# Reshaping a nanobody interface with a DksA/TraR zinc finger protein

The target, a DksA/TraR C4-type zinc finger domain-containing protein from Spirochaetota, has the sequence: MEKNLLKKFQKKLIEMKNEILDDVAIENKRFEEEKEVESYSEEYDLANSILENNLRENLEENDYKMLKQIEKALSRIEEGTYDICEVCGNEIELDRLEMIPYATKCSKCAKKK

The starting binder, a nanobody, has the sequence: QVQLQQSGGGLVQAGGSLRLSCAASGRNFRSRPIGWFRQAPGKEREFVGGIFSFTGSTTYADSVRGRFTISRDDAKATVYLQMNSLKPEDTAVYYCATPQDPDDLLDEDAELIWGQGTQVTVSS

Co-folded model of the target and the binder:
């Protein structure tokens, strides 16, 4: 896949990811405004743990699945395998990636289950 | 099962405008991504633009950016492709497409469902 096309898909995936994370960031901000903090070191560790838990607890099941799929697709762009079907190794159809940017299988392999 | 019914199209002079329609049957229209593609004679089908219901954002191919606009009417379950400043190079059969998944539009294994196609001819 050409570099310019990869950049377009990466931008699309990041925008989709940011929409999900904006919802979680709003929830995290409200949570952090309500918590009490006793020490500087404990505050840092606690905030990281709460952020991870809020990602899981504040996402609808479909949003969480979507975030995981987006992250996988972004990894595949970095690895140079974004347009390679993970099942058969053939190229994933461009039409498919335009409509399903997080797809990892070509249309033939997706039909197989 | 989602089905796509296209309308609009026809013959227009260069510089003119047309609006294509893609009506979707089925549930969850507001969350459904719908894209437009076109295929000129002897060429491969190419992406024109789309509206992605998760964010409501629109994306356009460079060749049509600034001339084509995609919009959505939730009440009619219809996506429109407004084509302005048409050129002879825009002559093609235009298709709309959406992933097949009436219950879960997030399914990465979804098959694409295509509309029947609409001819657009731009004369010089």
């Amino acid at each position: 896949m050409e570099k310019n096309l990869l950049k377009k898909f990466q931008k699309k995936l990041i925008e989709m990811k940011n929409e999900i994370l904006d919802d979680v960031a709003i929830e995290n901000k409200r949570f952090e405004e309500e918590k009490e903090v006793e020490s500087y070191s404990e505050e840092y560790d606690l905030a990281n743990s709460i952020l991870e838990n809020n990602l899981r607890e504040n996402l609808e099941e479909n949003d969480y699945k979507m975030l995981k799929q987006i992250e996988k697709a972004l990894s595949r762009i970095e690895e140079g395998t974004y347009d390679i079907c993970e099942v058969c190794g053939n190229e994933i159809e461009l039409d498919r990636l335009e409509m399903i940017p997080y797809a990892t299988k070509c249309s033939k392999c997706a039909k197989k289950k | 099962q989602v089905q796509l019914q296209q309308s609009g199209g026809g013959l227009v002079q260069a510089g003119g405008s047309l609006r294509l329609s893609c009506a979707a049957s089925g549930r969850n229209f507001r969350s459904r991504p719908i894209g437009w593609f076109r295929q000129a004679p002897g060429k491969e089908r190419e992406f024109v633009g789309g509206i992605f219901s998760f964010t409501g954002s629109t994306t356009y191919a460079d060749s049509v950016r600034g001339r084509f606009t995609i919009s959505r009417d939730d009440a009619k379950a219809t996506v429109y492709l407004q084509m302005n400043s048409l050129k002879p190079e825009d002559t093609a059969v235009y298709y709309c497409a959406t992933p097949q998944d009436p219950d879960d539009l997030l399914d990465e294994d979804a098959e694409l469902i295509w509309g029947q196609g609409t001819q657009v001819t731009v004369s010089s």

The site combines helical target residues, including K12, E19, M66, Q69, R96 and M99, with loop residues such as I100, Y102 and K105. The binder's CDR2 lies near target K12 and E19, its framework meets target D95 to M99, and CDR3 runs from target N62 to K111.

All structures and binding outcomes here come from computational prediction, not measurement. Numbering is sequential along each chain, without an antibody scheme. Substitutions are always in the binder, and each mutant is built on and compared with the template, the best design so far.

## Position 52 and the CDR3 loop

The mutant carrying F52W and A97Y is expected to reduce affinity. In the template, F52 rests against target K12 and M99, while A97 only grazes that methionine. Both replacements are larger and may crowd it, but the model finds no reliable pose in which to check.

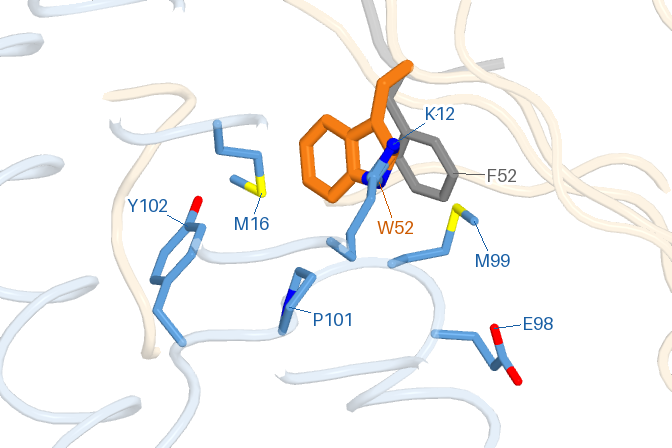
F52W near target K12, E98 and M99, with the old side chain in gray, the new in orange and target residues in blue. Only one of the repeated predictions is pictured each time, with dashes for its possible hydrogen bonds; the text counts only contacts that most of the models share.

With P99D and L106M, the nanobody is much less likely to bind, by the model, and its placement becomes uncertain. P99 had packed against target I100, and L106 against target N62 and M66. Aspartate puts a charge at a nonpolar contact and removes proline's rigidity, either of which could be costly.

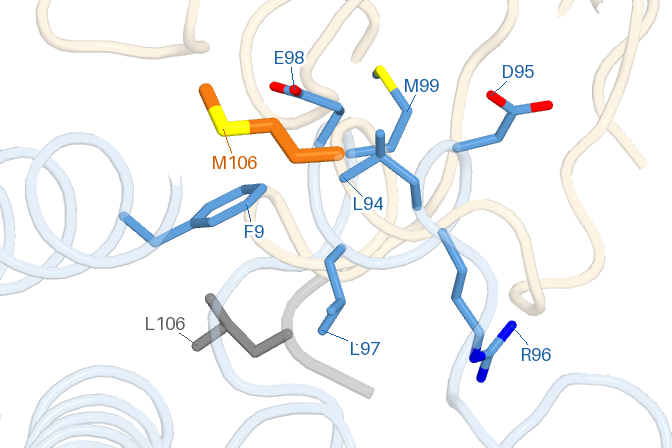
L106M, overlaid on the template's pose, with target F9 and L94 to M99.

F52T, L106S and E108D together underperform in silico. The smaller T52 and S106 give up their predecessors' packing and merely brush the target. D108 forms a salt bridge with target K105 but also lies near the like charge of target E86. The new ion pair apparently cannot offset these drawbacks.

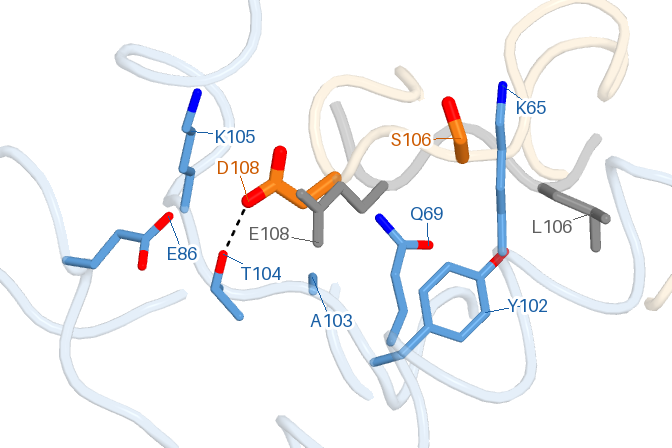
E108D and L106S with target K65, Q69, E86, Y102 and K105.

Combining G35L, L106M and D109E is predicted to diminish binding sharply. G35 in CDR1 lies at the edge of target M99, where leucine may not fit, and the longer glutamate could misalign the salt bridge from D109 to target K105. Without a dependable pose, both ideas remain conjecture.

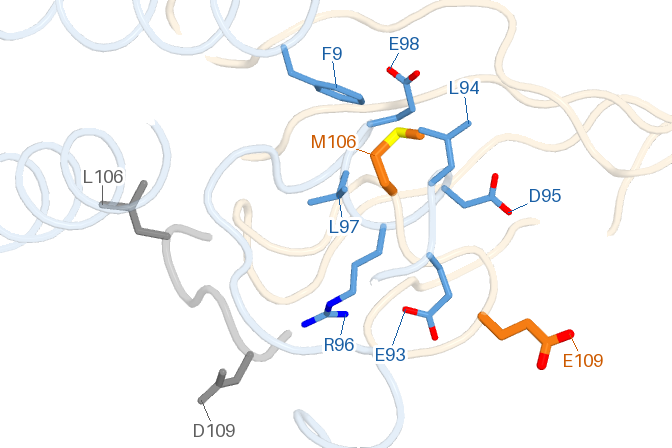
L106M and D109E, superimposed on the template's pose, with target F9 and E93 to E98.

F52L with L105I is expected to enhance affinity, and this mutant becomes the template. L52 keeps the packing on target M99 but leaves target K12, while I105 loses the backbone hydrogen bond to target Y102. The gains appear nearby, where binder T55 and the backbone of F54 now hydrogen-bond to target E19. A smaller residue at 52 may let CDR2 settle against that helix, although the two substitutions cannot be separated.

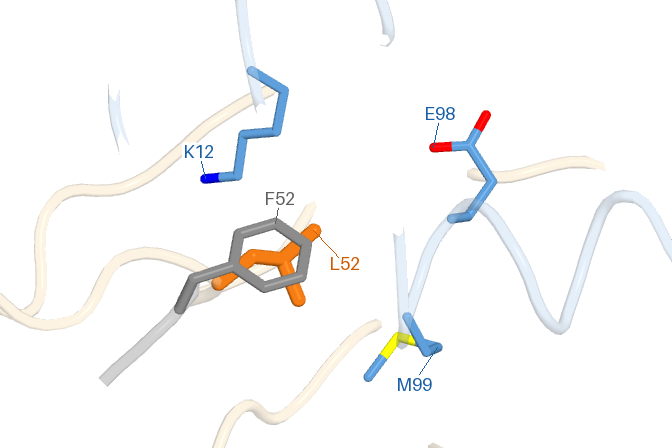
F52L beside target K12, E98 and M99.

## The middle of CDR3

The mutant with P99L, L106F and E111Y scores far below the new template and has no convincing pose. L106 by now touches target M66 and Y102 only lightly. Tyrosine cannot reproduce the salt bridge from E111 to target K111, and leucine, though nonpolar enough for target I100, lacks proline's hold on the backbone.

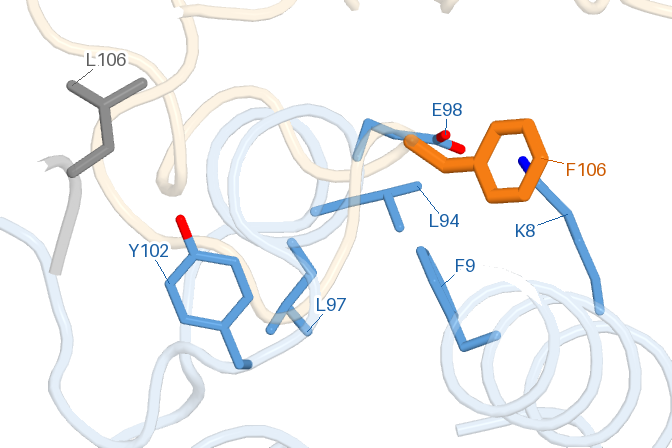
L106F, placed on the template's pose, with target K8, F9, L94, L97 and Y102.

L52E, D104N and I105Y are together predicted to diminish binding. E52 trades packing on target M99 for a salt bridge with target K12, Y105 gains packing on target N62 and M66, and N104 makes no lasting contact. Meanwhile, binder F54 loses its hold on target E19 and I20, which may matter more than the additions.

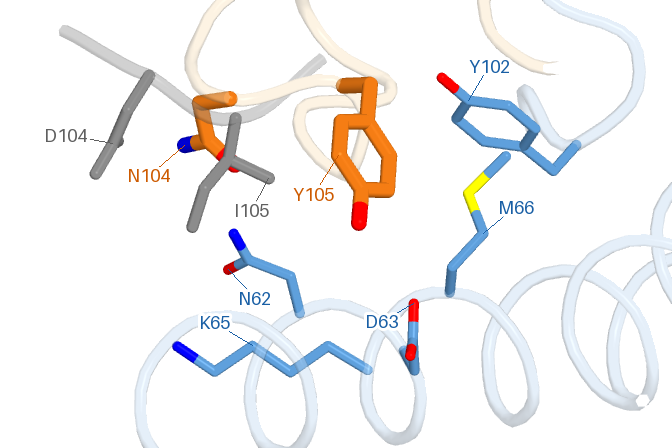
I105Y and D104N with target N62, K65, M66 and Y102.

Pairing D104A with L106N is expected to reduce affinity greatly. The original residues touched the target only lightly, and neither replacement engages it steadily. Some packing appears elsewhere, but binder F54 again loses its packing and hydrogen bond with target E19, suggesting that CDR3 changes can disturb CDR2.

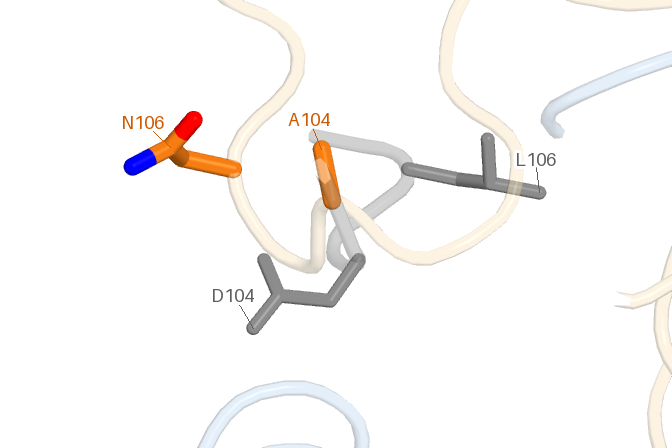
L106N and D104A, with the template overlaid on the mutant's pose and no target residue near enough to draw.

## The CDR2 and CDR3 flanks

The mutant bearing L52F, S57A and I105L underperforms badly in silico. It amounts to the starting sequence plus S57A, which removes a faint contact with target E15. L105 regains its backbone bond to target Y102, but F52 packs on target K12 instead of M99, and F54 loses its bond to target E19 and its packing on target M66. A poorer seat for CDR2 is a plausible cause.

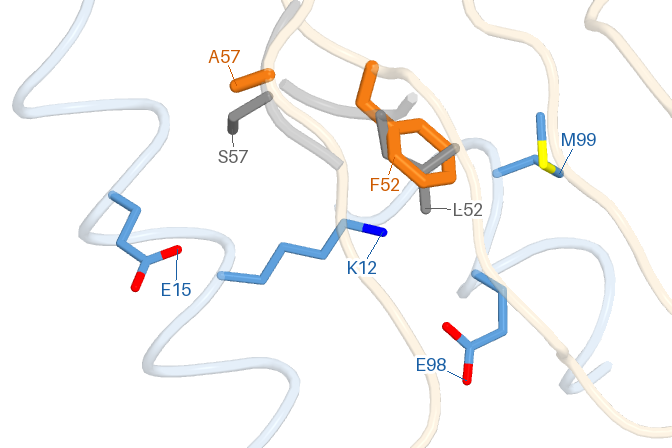
L52F and S57A near target K12, E15, E98 and M99.

L52I, S53V and I105T leave the nanobody far less likely to bind, by the model, with no settled pose. Of the original residues, only L52 packed firmly, on target M99, while S53 skimmed target E19. Isoleucine and valine branch close to the backbone and might distort CDR2, but there are no contacts to confirm this.

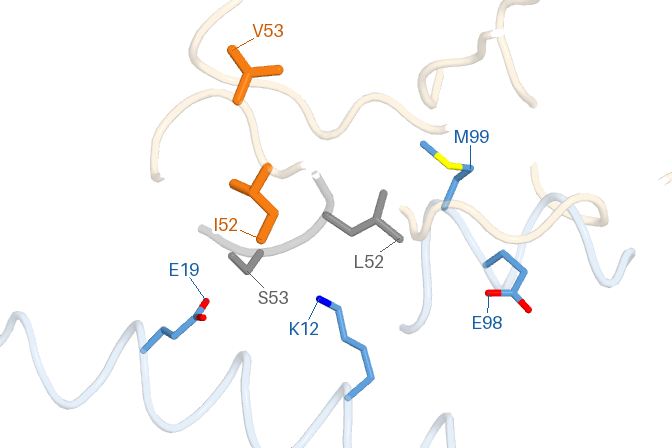
L52I and S53V, overlaid on the template's pose, with target K12, E19, E98 and M99.

L106N, E108A and L112I are jointly predicted to boost binding, and the template takes on all three. N106 packs on target M66 and makes backbone hydrogen bonds to target Q69 and Y102. A108 keeps the backbone bonds to target Q69 and R96 and packs on target Y102. It gives up a hydrogen bond to target T104 but removes a negative charge near target E86, probably easing repulsion.

I112 still covers target M99 and I100, though no longer R96, and the salt bridge from binder E111 to target K111 disappears. Since L106N fared poorly alongside D104A, its value seems to depend on the surrounding loop.

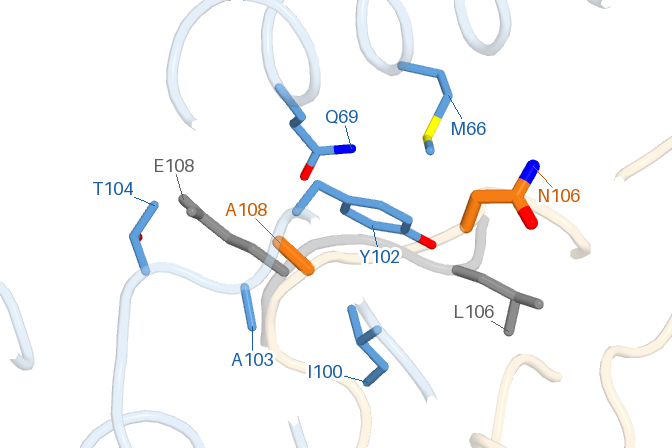
E108A and L106N with target M66, Q69, I100, Y102 and T104.

The combination of S53R, T98D and D109N scores far below this template and cannot be placed with confidence. S53 and T98 were marginal contacts of target E19 and M99, respectively. The substitutions bring an acid near that methionine and neutralize the partner of target K105, and either change could outweigh any attraction between R53 and target E19.

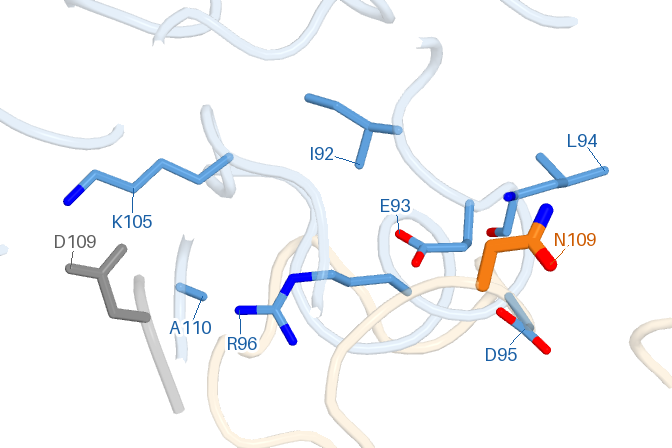
D109N, superimposed on the template's pose, with target D95, R96, K105 and A110.

## The end of CDR3 and its neighbors

A steep drop in affinity is expected from D109I, A110E and I112W. Isoleucine cannot form a salt bridge with target K105, and tryptophan may be too bulky where I112 meets target M99 and I100. Binder A110 had bonded to target R96 through the backbone. No trustworthy pose emerges to distinguish these effects.

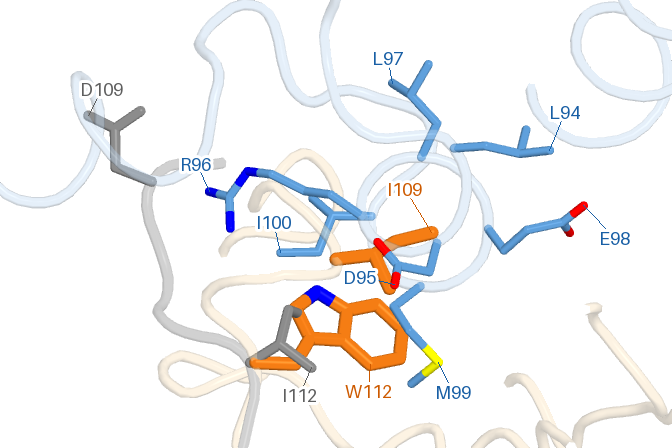
D109I and I112W, placed on the template's pose, with target L94 to I100.

D103N with I112P also falls far below the template in silico, without a clear pose. D103 had no stable target contact, so suspicion falls on proline, which replaces a packing side chain and removes a backbone NH. An effect of D103N on loop shape remains possible.

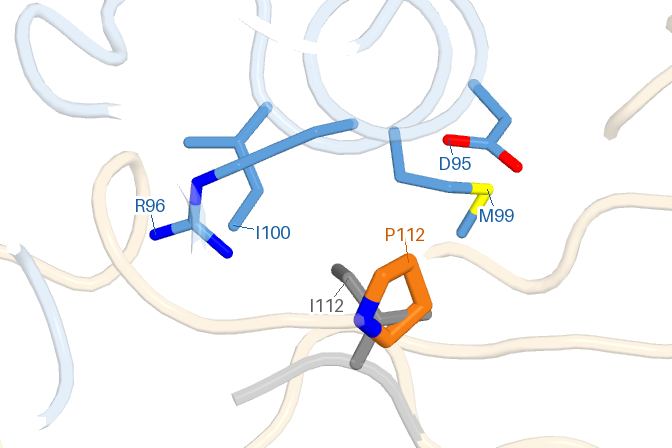
I112P, overlaid on the template's pose, with target D95, R96, M99 and I100.

For I34F with A110D, the model makes binding much less likely and leaves the pose unresolved. I34 in CDR1 scarcely reaches target M99, and a larger ring there could disturb the nanobody's own packing. An acid at 110 might seem suited to target R96, but the existing bond uses the backbone and needs no charge. The contacts do not explain the decline.

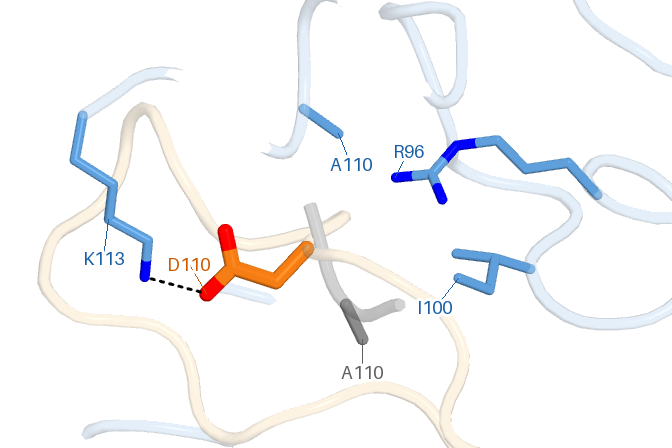
A110D near target R96, I100, A110 and K113.

L52W and D109Y together are predicted to diminish binding markedly. W52 packs more widely, on target K12, M99 and P101, while Y109 exchanges the salt bridge with target K105 for packing on target I100 and a backbone bond to target R96. Binder S57 gains a hydrogen bond to target E19, but F54 loses its own, along with packing on target M16, and N106 leaves target M66. The larger rings appear to displace established contacts.

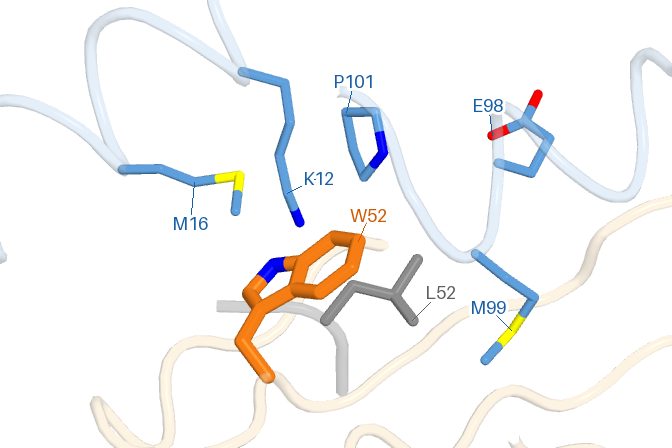
L52W with target K12, M16, M99 and P101.

## The whole interface

The best design carries F52L, L105I, L106N, E108A and L112I. It scores far above the starting nanobody, and its interface is predicted with confidence.

Its sequence is: QVQLQQSGGGLVQAGGSLRLSCAASGRNFRSRPIGWFRQAPGKEREFVGGILSFTGSTTYADSVRGRFTISRDDAKATVYLQMNSLKPEDTAVYYCATPQDPDDINDADAEIIWGQGTQVTVSS

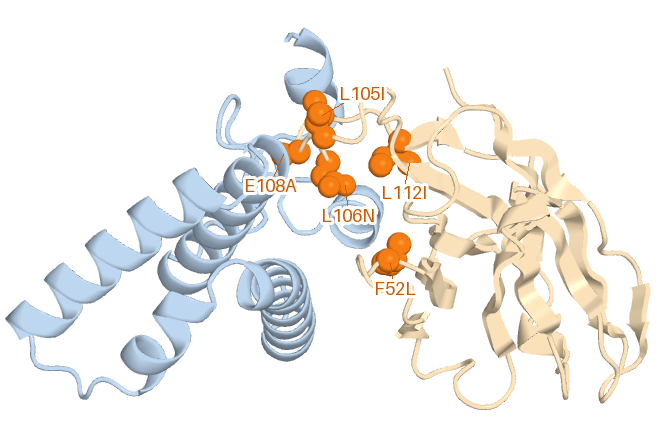
The final complex, with the target in pale blue, the binder in pale orange and side chains that differ from the start as orange spheres.

The predictions favor moderate nonpolar side chains around target M99 and I100, supplied by binder L52, P99 and I112. In CDR2, they favor F54 packed on target M16, E19, I20 and M66, with its backbone and T55 hydrogen-bonded to target E19. Framework F37, R45, F47 and W114 cover target D95, E98 and M99, although they were never varied.

In CDR3, the favored arrangement uses compact, uncharged N106, A108 and A110 for backbone bonds to target Q69, R96 and Y102, with D109 paired to target K105. Because substitutions came in groups, these preferences describe combinations. The predictions argue against tryptophan at 52 or 112, acids at 108 or 110, replacing P99 or D109, and adding contacts at the expense of F54's hold on the target helix.